# Substitutions in a minibinder against an HNH endonuclease

The starting design was a 92-residue minibinder that sat against an HNH endonuclease mainly through its strands.

Starting binder: MAIFEVTAENEEELIEILEELRKKYKNVLVLFRVPLGTKPTSRKLSKKDKETEKKTREMLKRLAEKGLIEPRVGKFYIGNNVYYIFRPKKKK

Target: MEDGRLMKSERRLIVQLIPETAWYNNLRNAVKKSEWDKIRKKCYREANYTCEVCGGKGSKHPVECHELYTFEDGVIRLVGLIALCPDCHTSVHPGLANIRGKYAQAVNQLAKVNKITKGMAEAYYRDCFAEWRELSKVPEWKTDFSWIEGYLDG

Predicted structure:
């Protein structure tokens, strides 16, 4: 691997905060529990039960299934599913991490995995919350989950 | 799924990076990060930042027309960056 090329493409944690006005508009709430269970288990298997960003595993649950979205023009669009170890999954949900008393752990994991300082990780979270506040001004969101169609068949 | 944050200074460099990722990984999702001059919101871009996004979108459209990426390109913002989300075309 070339050193300069590695700096230009890296696996990194990306934090996407669900707008307040789209709270229930995610894939997990849009499908039956039995369908979600099949989807998440496929996600785990395709990742060979290993975090797709950091390469690690949790002790009790090796990985968890995380949804990736875009939020554009009043539409929430599912664009992918990624397997994350519990520590990485906590770091991409800083609001929940804070409620559970794990905010410092979330900052540390984000900083470590993304190769940034703790101060830079905290600034990143502030930027994510700033974007979340702007997205939450949109009064209603439509959904596009078409990415999941055929996921279980493929 | 191999998910990569990518930066590039021009179209040629981006093409080289996408080819490398395509060769190494069967399923790649690219988060192409482009810096903007101000901290954008989804609704408040400067004129310069709008021009940057226009040029980037036109470049990505050319890559899709050349068969180098799939045409479905999404985006989102974090801080001073816009991220374009797309997939390189798979090799047979």
């Amino acid at each position: 691997m070339e050193d300069g090329r590695l700096m230009k493409s890296e696996r990194r944690l990306i934090v996407q905060l669900i707008p307040e006005t789209a709270w229930y508009n995610n894939l997990r709430n849009a499908v039956k529990k039995s369908e979600w269970d099949k989807i998440r288990k496929k996600c785990y298997r395709e990742a060979n039960y290993t975090c797709e960003v950091c390469g690690g595993k949790g002790s009790k649950h090796p990985v968890e299934c995380h949804e990736l979205y875009t939020f554009e023009d009043g539409v929430i669009r599912l664009v992918g599913l990624i397997a994350l170890c519990p520590d990485c999954h906590t770091s991409v949900h800083p609001g929940l991490a804070n409620i559970r008393g794990k905010y410092a752990q979330a900052v540390n994991q984000l900083a470590k995995v993304n190769k940034i300082t703790k101060g830079m990780a905290e600034a990143y979270y502030r930027d994510c919350f700033a974007e979340w506040r702007e997205l939450s001004k949109v009064p209603e969101w439509k959904t596009d989950f078409s990415w999941i169609e055929g996921y279980l068949d493929g | 799924m191999a998910i990569f944050e990518v930066t590039a200074e021009n179209e040629e460099e981006l093409i080289e990076i996408l080819e490398e990722l395509r060769k190494k990984y069967k399923n790649v999702l690219v988060l192409f990060r482009v810096p903007l001059g101000t901290k954008p919101t989804s609704r408040k871009l400067s004129k310069k930042d709008k021009e940057t996004e226009k040029k980037t979108r036109e470049m990505l459209k050319r890559l899709a027309e050349k068969g180098l990426i799939e045409p479905r390109v999404g985006k989102f913002y974090i801080g001073n960056n816009v991220y374009y989300i797309f997939r390189p075309k798979k090799k047979k």

All structures and outcomes here came from a structural model, so they are plausible predictions that no experiment has checked.

The binder's first strand ran along target loop K8–R12, with backbone hydrogen bonds from binder E5 and T7 to target E10 and K8. Binder E5, E9, E13 and E16 paired with basic target side chains nearby. Elsewhere, binder I3 rested on target L68 and I82, while binder L31, F76, I78 and Y83 gathered around target I14.

## Trial 1: G79R

G79R ranked far lower than the starting design. This binder loop glycine had only grazed target D127. Arginine might seem a natural partner for that aspartate, but the variant could not be placed reliably on the target. The loop may have lacked room or needed glycine's flexibility.

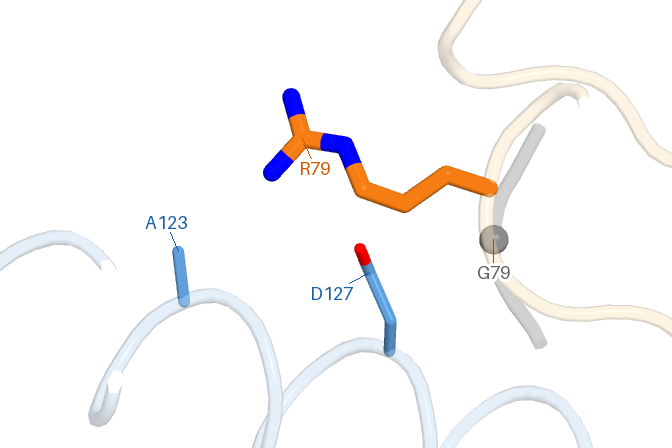
G79R near target A123 and D127, with the old residue gray, the new one orange and the target's residues blue. These views use one predicted model apiece and draw its polar contacts as dashes; the text counts only contacts that most of the models share.

## Trial 2: G79A

The smaller substitution G79A was predicted to bind worse than the start. Alanine's methyl group pressed against target D127, making a nonpolar contact with a charged residue. Even this little extra bulk seemed unwelcome.

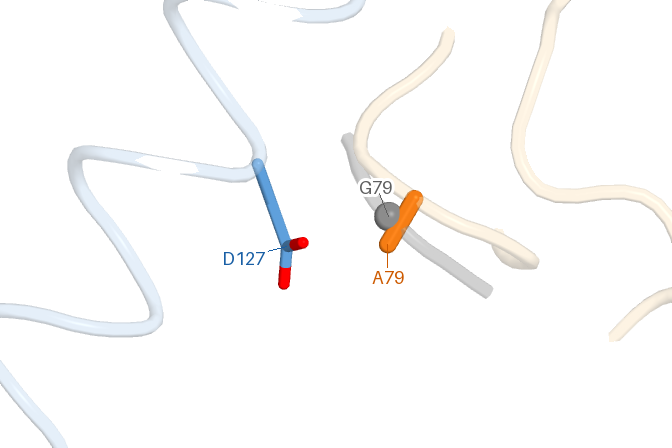
G79A beside target D127.

## Trial 3: F4V

Predicted affinity fell with F4V. In the binder's first strand, phenylalanine had covered target S9, E10 and R11, whereas valine reached only the first two. Binder M1 also lost target W147. The large ring probably helped by burying more of the target loop.

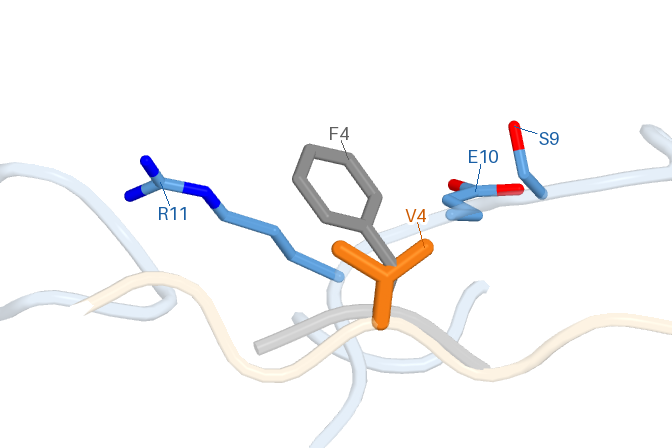
F4V with target S9, E10 and R11.

## Trial 4: G79V

G79V was far inferior to the start by the score. Like alanine, valine lay against target D127. All three replacements had done harm, the larger two most, suggesting a tight space or a backbone shape suited to glycine.

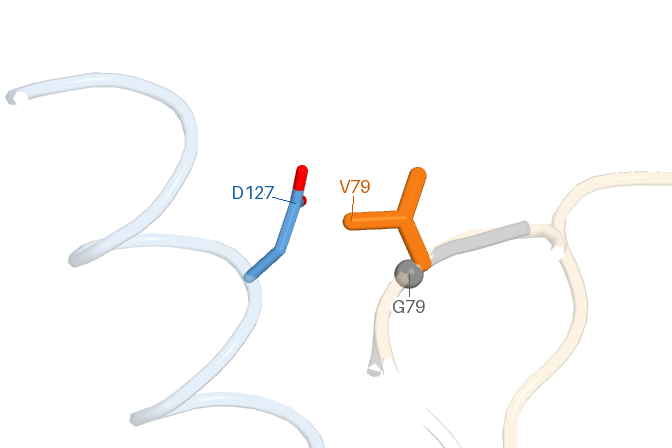
G79V next to target D127.

## Trial 5: E5R

With E5R, predicted affinity fell sharply. The binder's first-strand glutamate had formed a salt bridge with target R12, and the variant had no dependable binding pose. Reversing the charge likely turned attraction into repulsion.

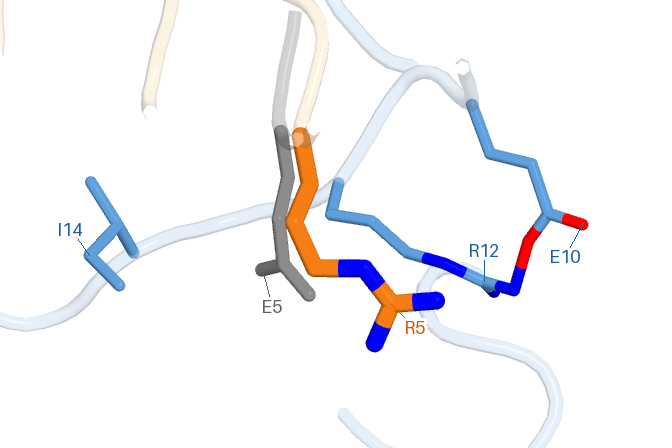
E5R with target E10, R12 and I14.

## Trial 6: E20D

E20D ranked higher than the start and became the current lead. Glutamate in the binder's first helix had just brushed target R5, and the shorter aspartate made no lasting contact with the target. The contacts did not explain the gain.

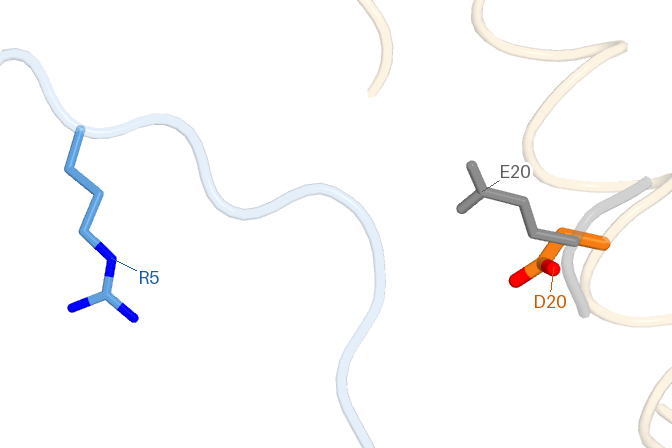
E20D and target R5.

## Trial 7: E5L

Added to the E20D design, E5L was predicted to destabilize the complex. Leucine kept the backbone bond to target E10 and still leaned on target R12, but could not form the salt bridge. Binder I85 gained target V79, while binder M1 lost target G80. Together with E5R, this pointed to a need for negative charge here.

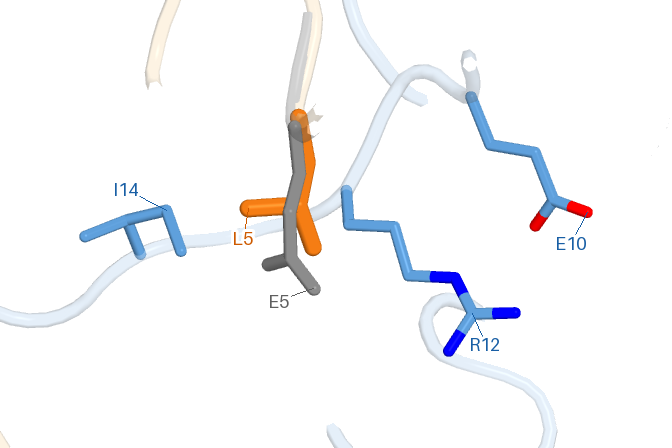
E5L alongside target E10, R12 and I14.

## Trial 8: L29F

L29F ranked lower than the current lead. In the binder's second strand, leucine had lightly touched target L68 and V79, and phenylalanine settled against target L68 and G80. Binder K75 gained a salt bridge to target E72, but binder M1 and I85 lost their packing against target G80 and T70, and binder R87 lost its hydrogen bond to target V79. The ring may have pushed its neighbors out of place.

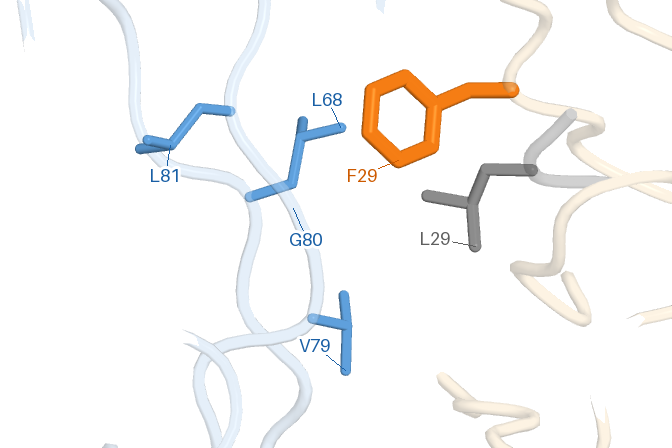
L29F among target L68, V79, G80 and L81.

## Trial 9: Y25Q

Y25Q left predicted affinity about the same and was not kept. Glutamine in this binder loop hydrogen-bonded to target R11, which tyrosine had only skimmed, while binder I17 lost its packing against target K8. The two changes may have offset each other.

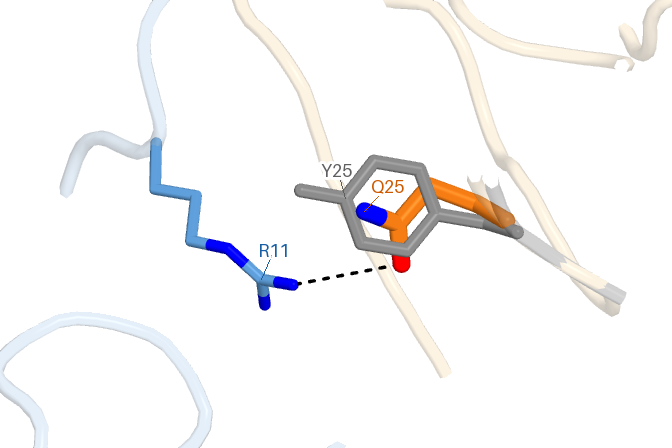
Y25Q near target R11.

## Trial 10: A2P

A2P was predicted to bind better and joined E20D in the current lead. Alanine, near the binder's N-terminus, had scarcely reached target R11, and proline only brushed target R11 and E52.

Elsewhere, binder M1 gained a backbone hydrogen bond with target L81, binder Y25 bonded to target R11, and binder I85 met target V79. Binder M1 lost target G80, and binder R87 lost its bond to target V79. Proline restricts the backbone, so it may have held the terminus in a shape suited to pairing with the target strand.

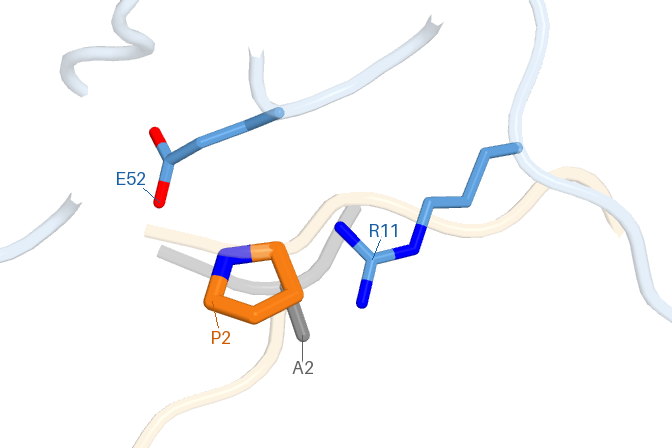
A2P with target R11 and E52.

## Trial 11: I17E

I17E ranked about level with the current lead, which stayed in place. Isoleucine in the binder's first helix had made glancing contact with target K8 and S9. Glutamate hydrogen-bonded to that serine, but target K8 lost its salt bridge with binder E9 and its packing with binder E13, perhaps cancelling any benefit.

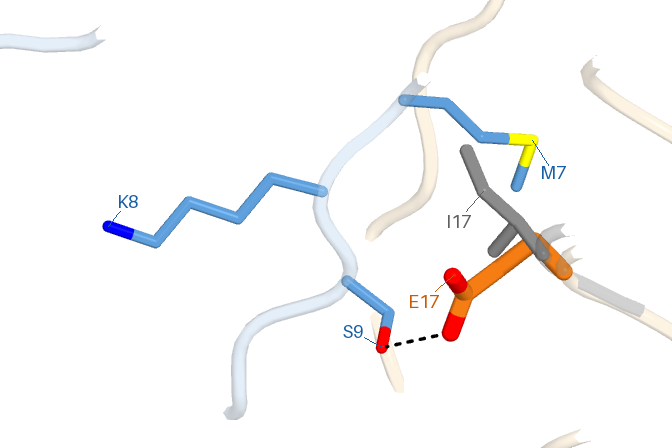
I17E near target M7, K8 and S9.

## Trial 12: N27R

N27R made no clear difference by the score and was dropped. The binder's loop asparagine had no consistent target partner. Arginine formed a salt bridge with target E46 and a hydrogen bond to the backbone of target G154, but also approached the positive target K42. That repulsion, and binder R87's loss of target W147, may have balanced the gains.

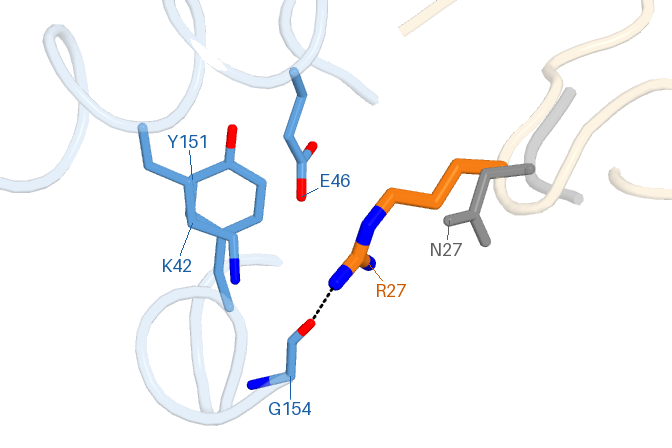
N27R with target K42, E46, Y151 and G154.

## Trial 13: E13A

Predicted affinity held roughly steady with E13A, which was not carried forward. Glutamate in the binder's first helix had lain against target K8 and paired with its charge, whereas alanine touched target M7. Binder E9 traded its own bridge to target K8 for packing and a backbone bond with target L6. Binder E16 gained target M7, and binder R87 lost target W147. This end of the target seemed to accept alternative arrangements.

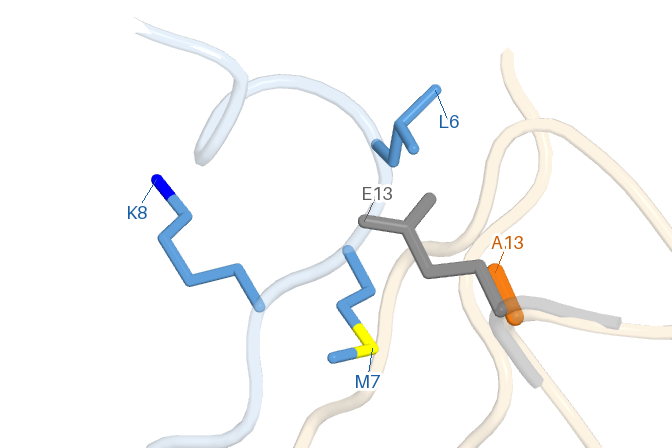
E13A beside target L6, M7 and K8.

## Trial 14: I17V

I17V was predicted to bind about as well as the current lead and was set aside. Valine sat more firmly against target K8 than isoleucine had, while binder E9 lost its salt bridge to that lysine. With glutamate also tolerated, the position appeared permissive.

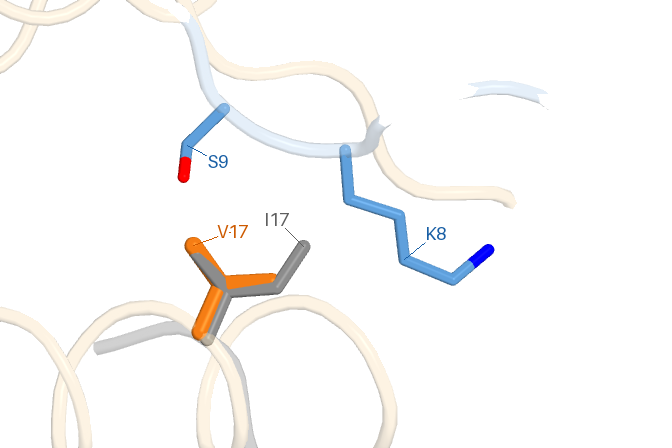
I17V with target K8 and S9.

## Trial 15: I85V

I85V was superior by the score and was kept alongside A2P and E20D. In the binder's fourth strand, valine retained isoleucine's contacts with target T70 and V79. Binder K75 gained a backbone hydrogen bond with target F71, and binder M1 and L31 gained packing against target G80 and L68. Binder R72 lost its salt bridge to target D144, and binder R87 lost target W147. Trimming one carbon may have let the strands seat more closely.

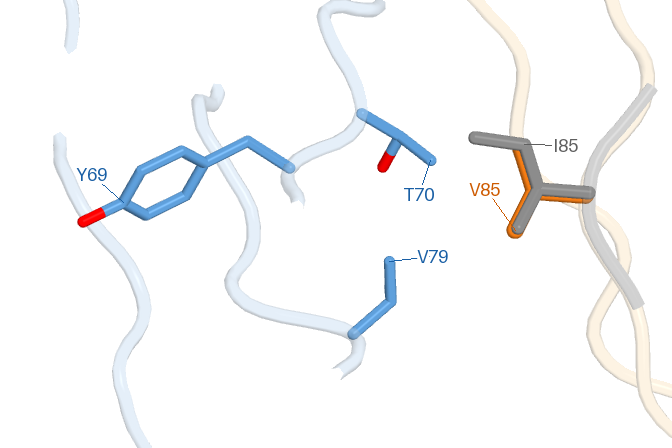
I85V with target Y69, T70 and V79.

## Trial 16: E5D

E5D ranked about the same as the current lead and was not adopted. Aspartate preserved the backbone bond to target E10, plus the packing and salt bridge with target R12, although the positive binder R33 now lay near that arginine. Charge seemed to matter more here than length.

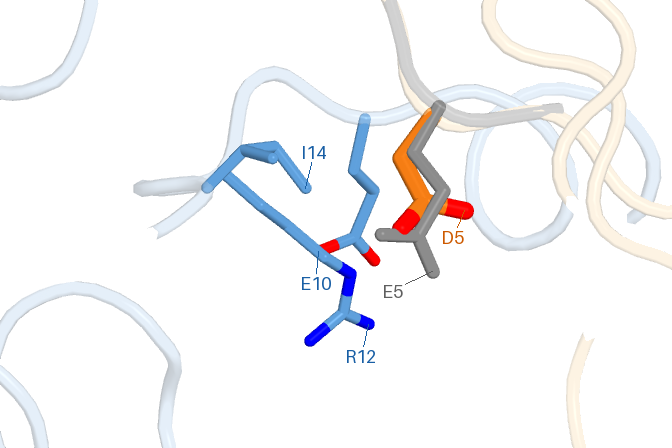
E5D near target E10, R12 and I14.

## The design with A2P, E20D and I85V

The best design carried these three substitutions and ranked far higher than the start, with a confidently predicted interface.

Final binder: MPIFEVTAENEEELIEILEDLRKKYKNVLVLFRVPLGTKPTSRKLSKKDKETEKKTREMLKRLAEKGLIEPRVGKFYIGNNVYYVFRPKKKK

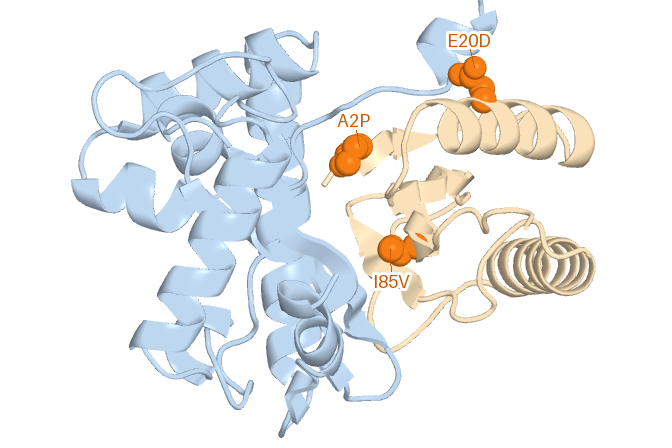
The whole final complex, with the target pale blue, the binder pale orange and the side chains changed from the start as orange spheres.

## What this target wants from a binder

The predictions favored backbone pairing, from binder E5 and T7 to the target loop and from binder M1 and K75 to target L81 and F71. Along the loop, they preferred a large ring over valine at binder position 4 and an acid at position 5, facing target R12. Hydrophobic binder I3, L31, F76 and I78 covered target I14, L68, I82, Y124 and C128, though none was varied.

The model also favored proline at binder position 2, the compact valine at 85 and, for unclear reasons, aspartate at 20. It disfavored replacing binder G79, enlarging L29 to phenylalanine, or removing the negative charge at position 5. New polar contacts from binder positions 17, 25 and 27 brought no clear predicted gain.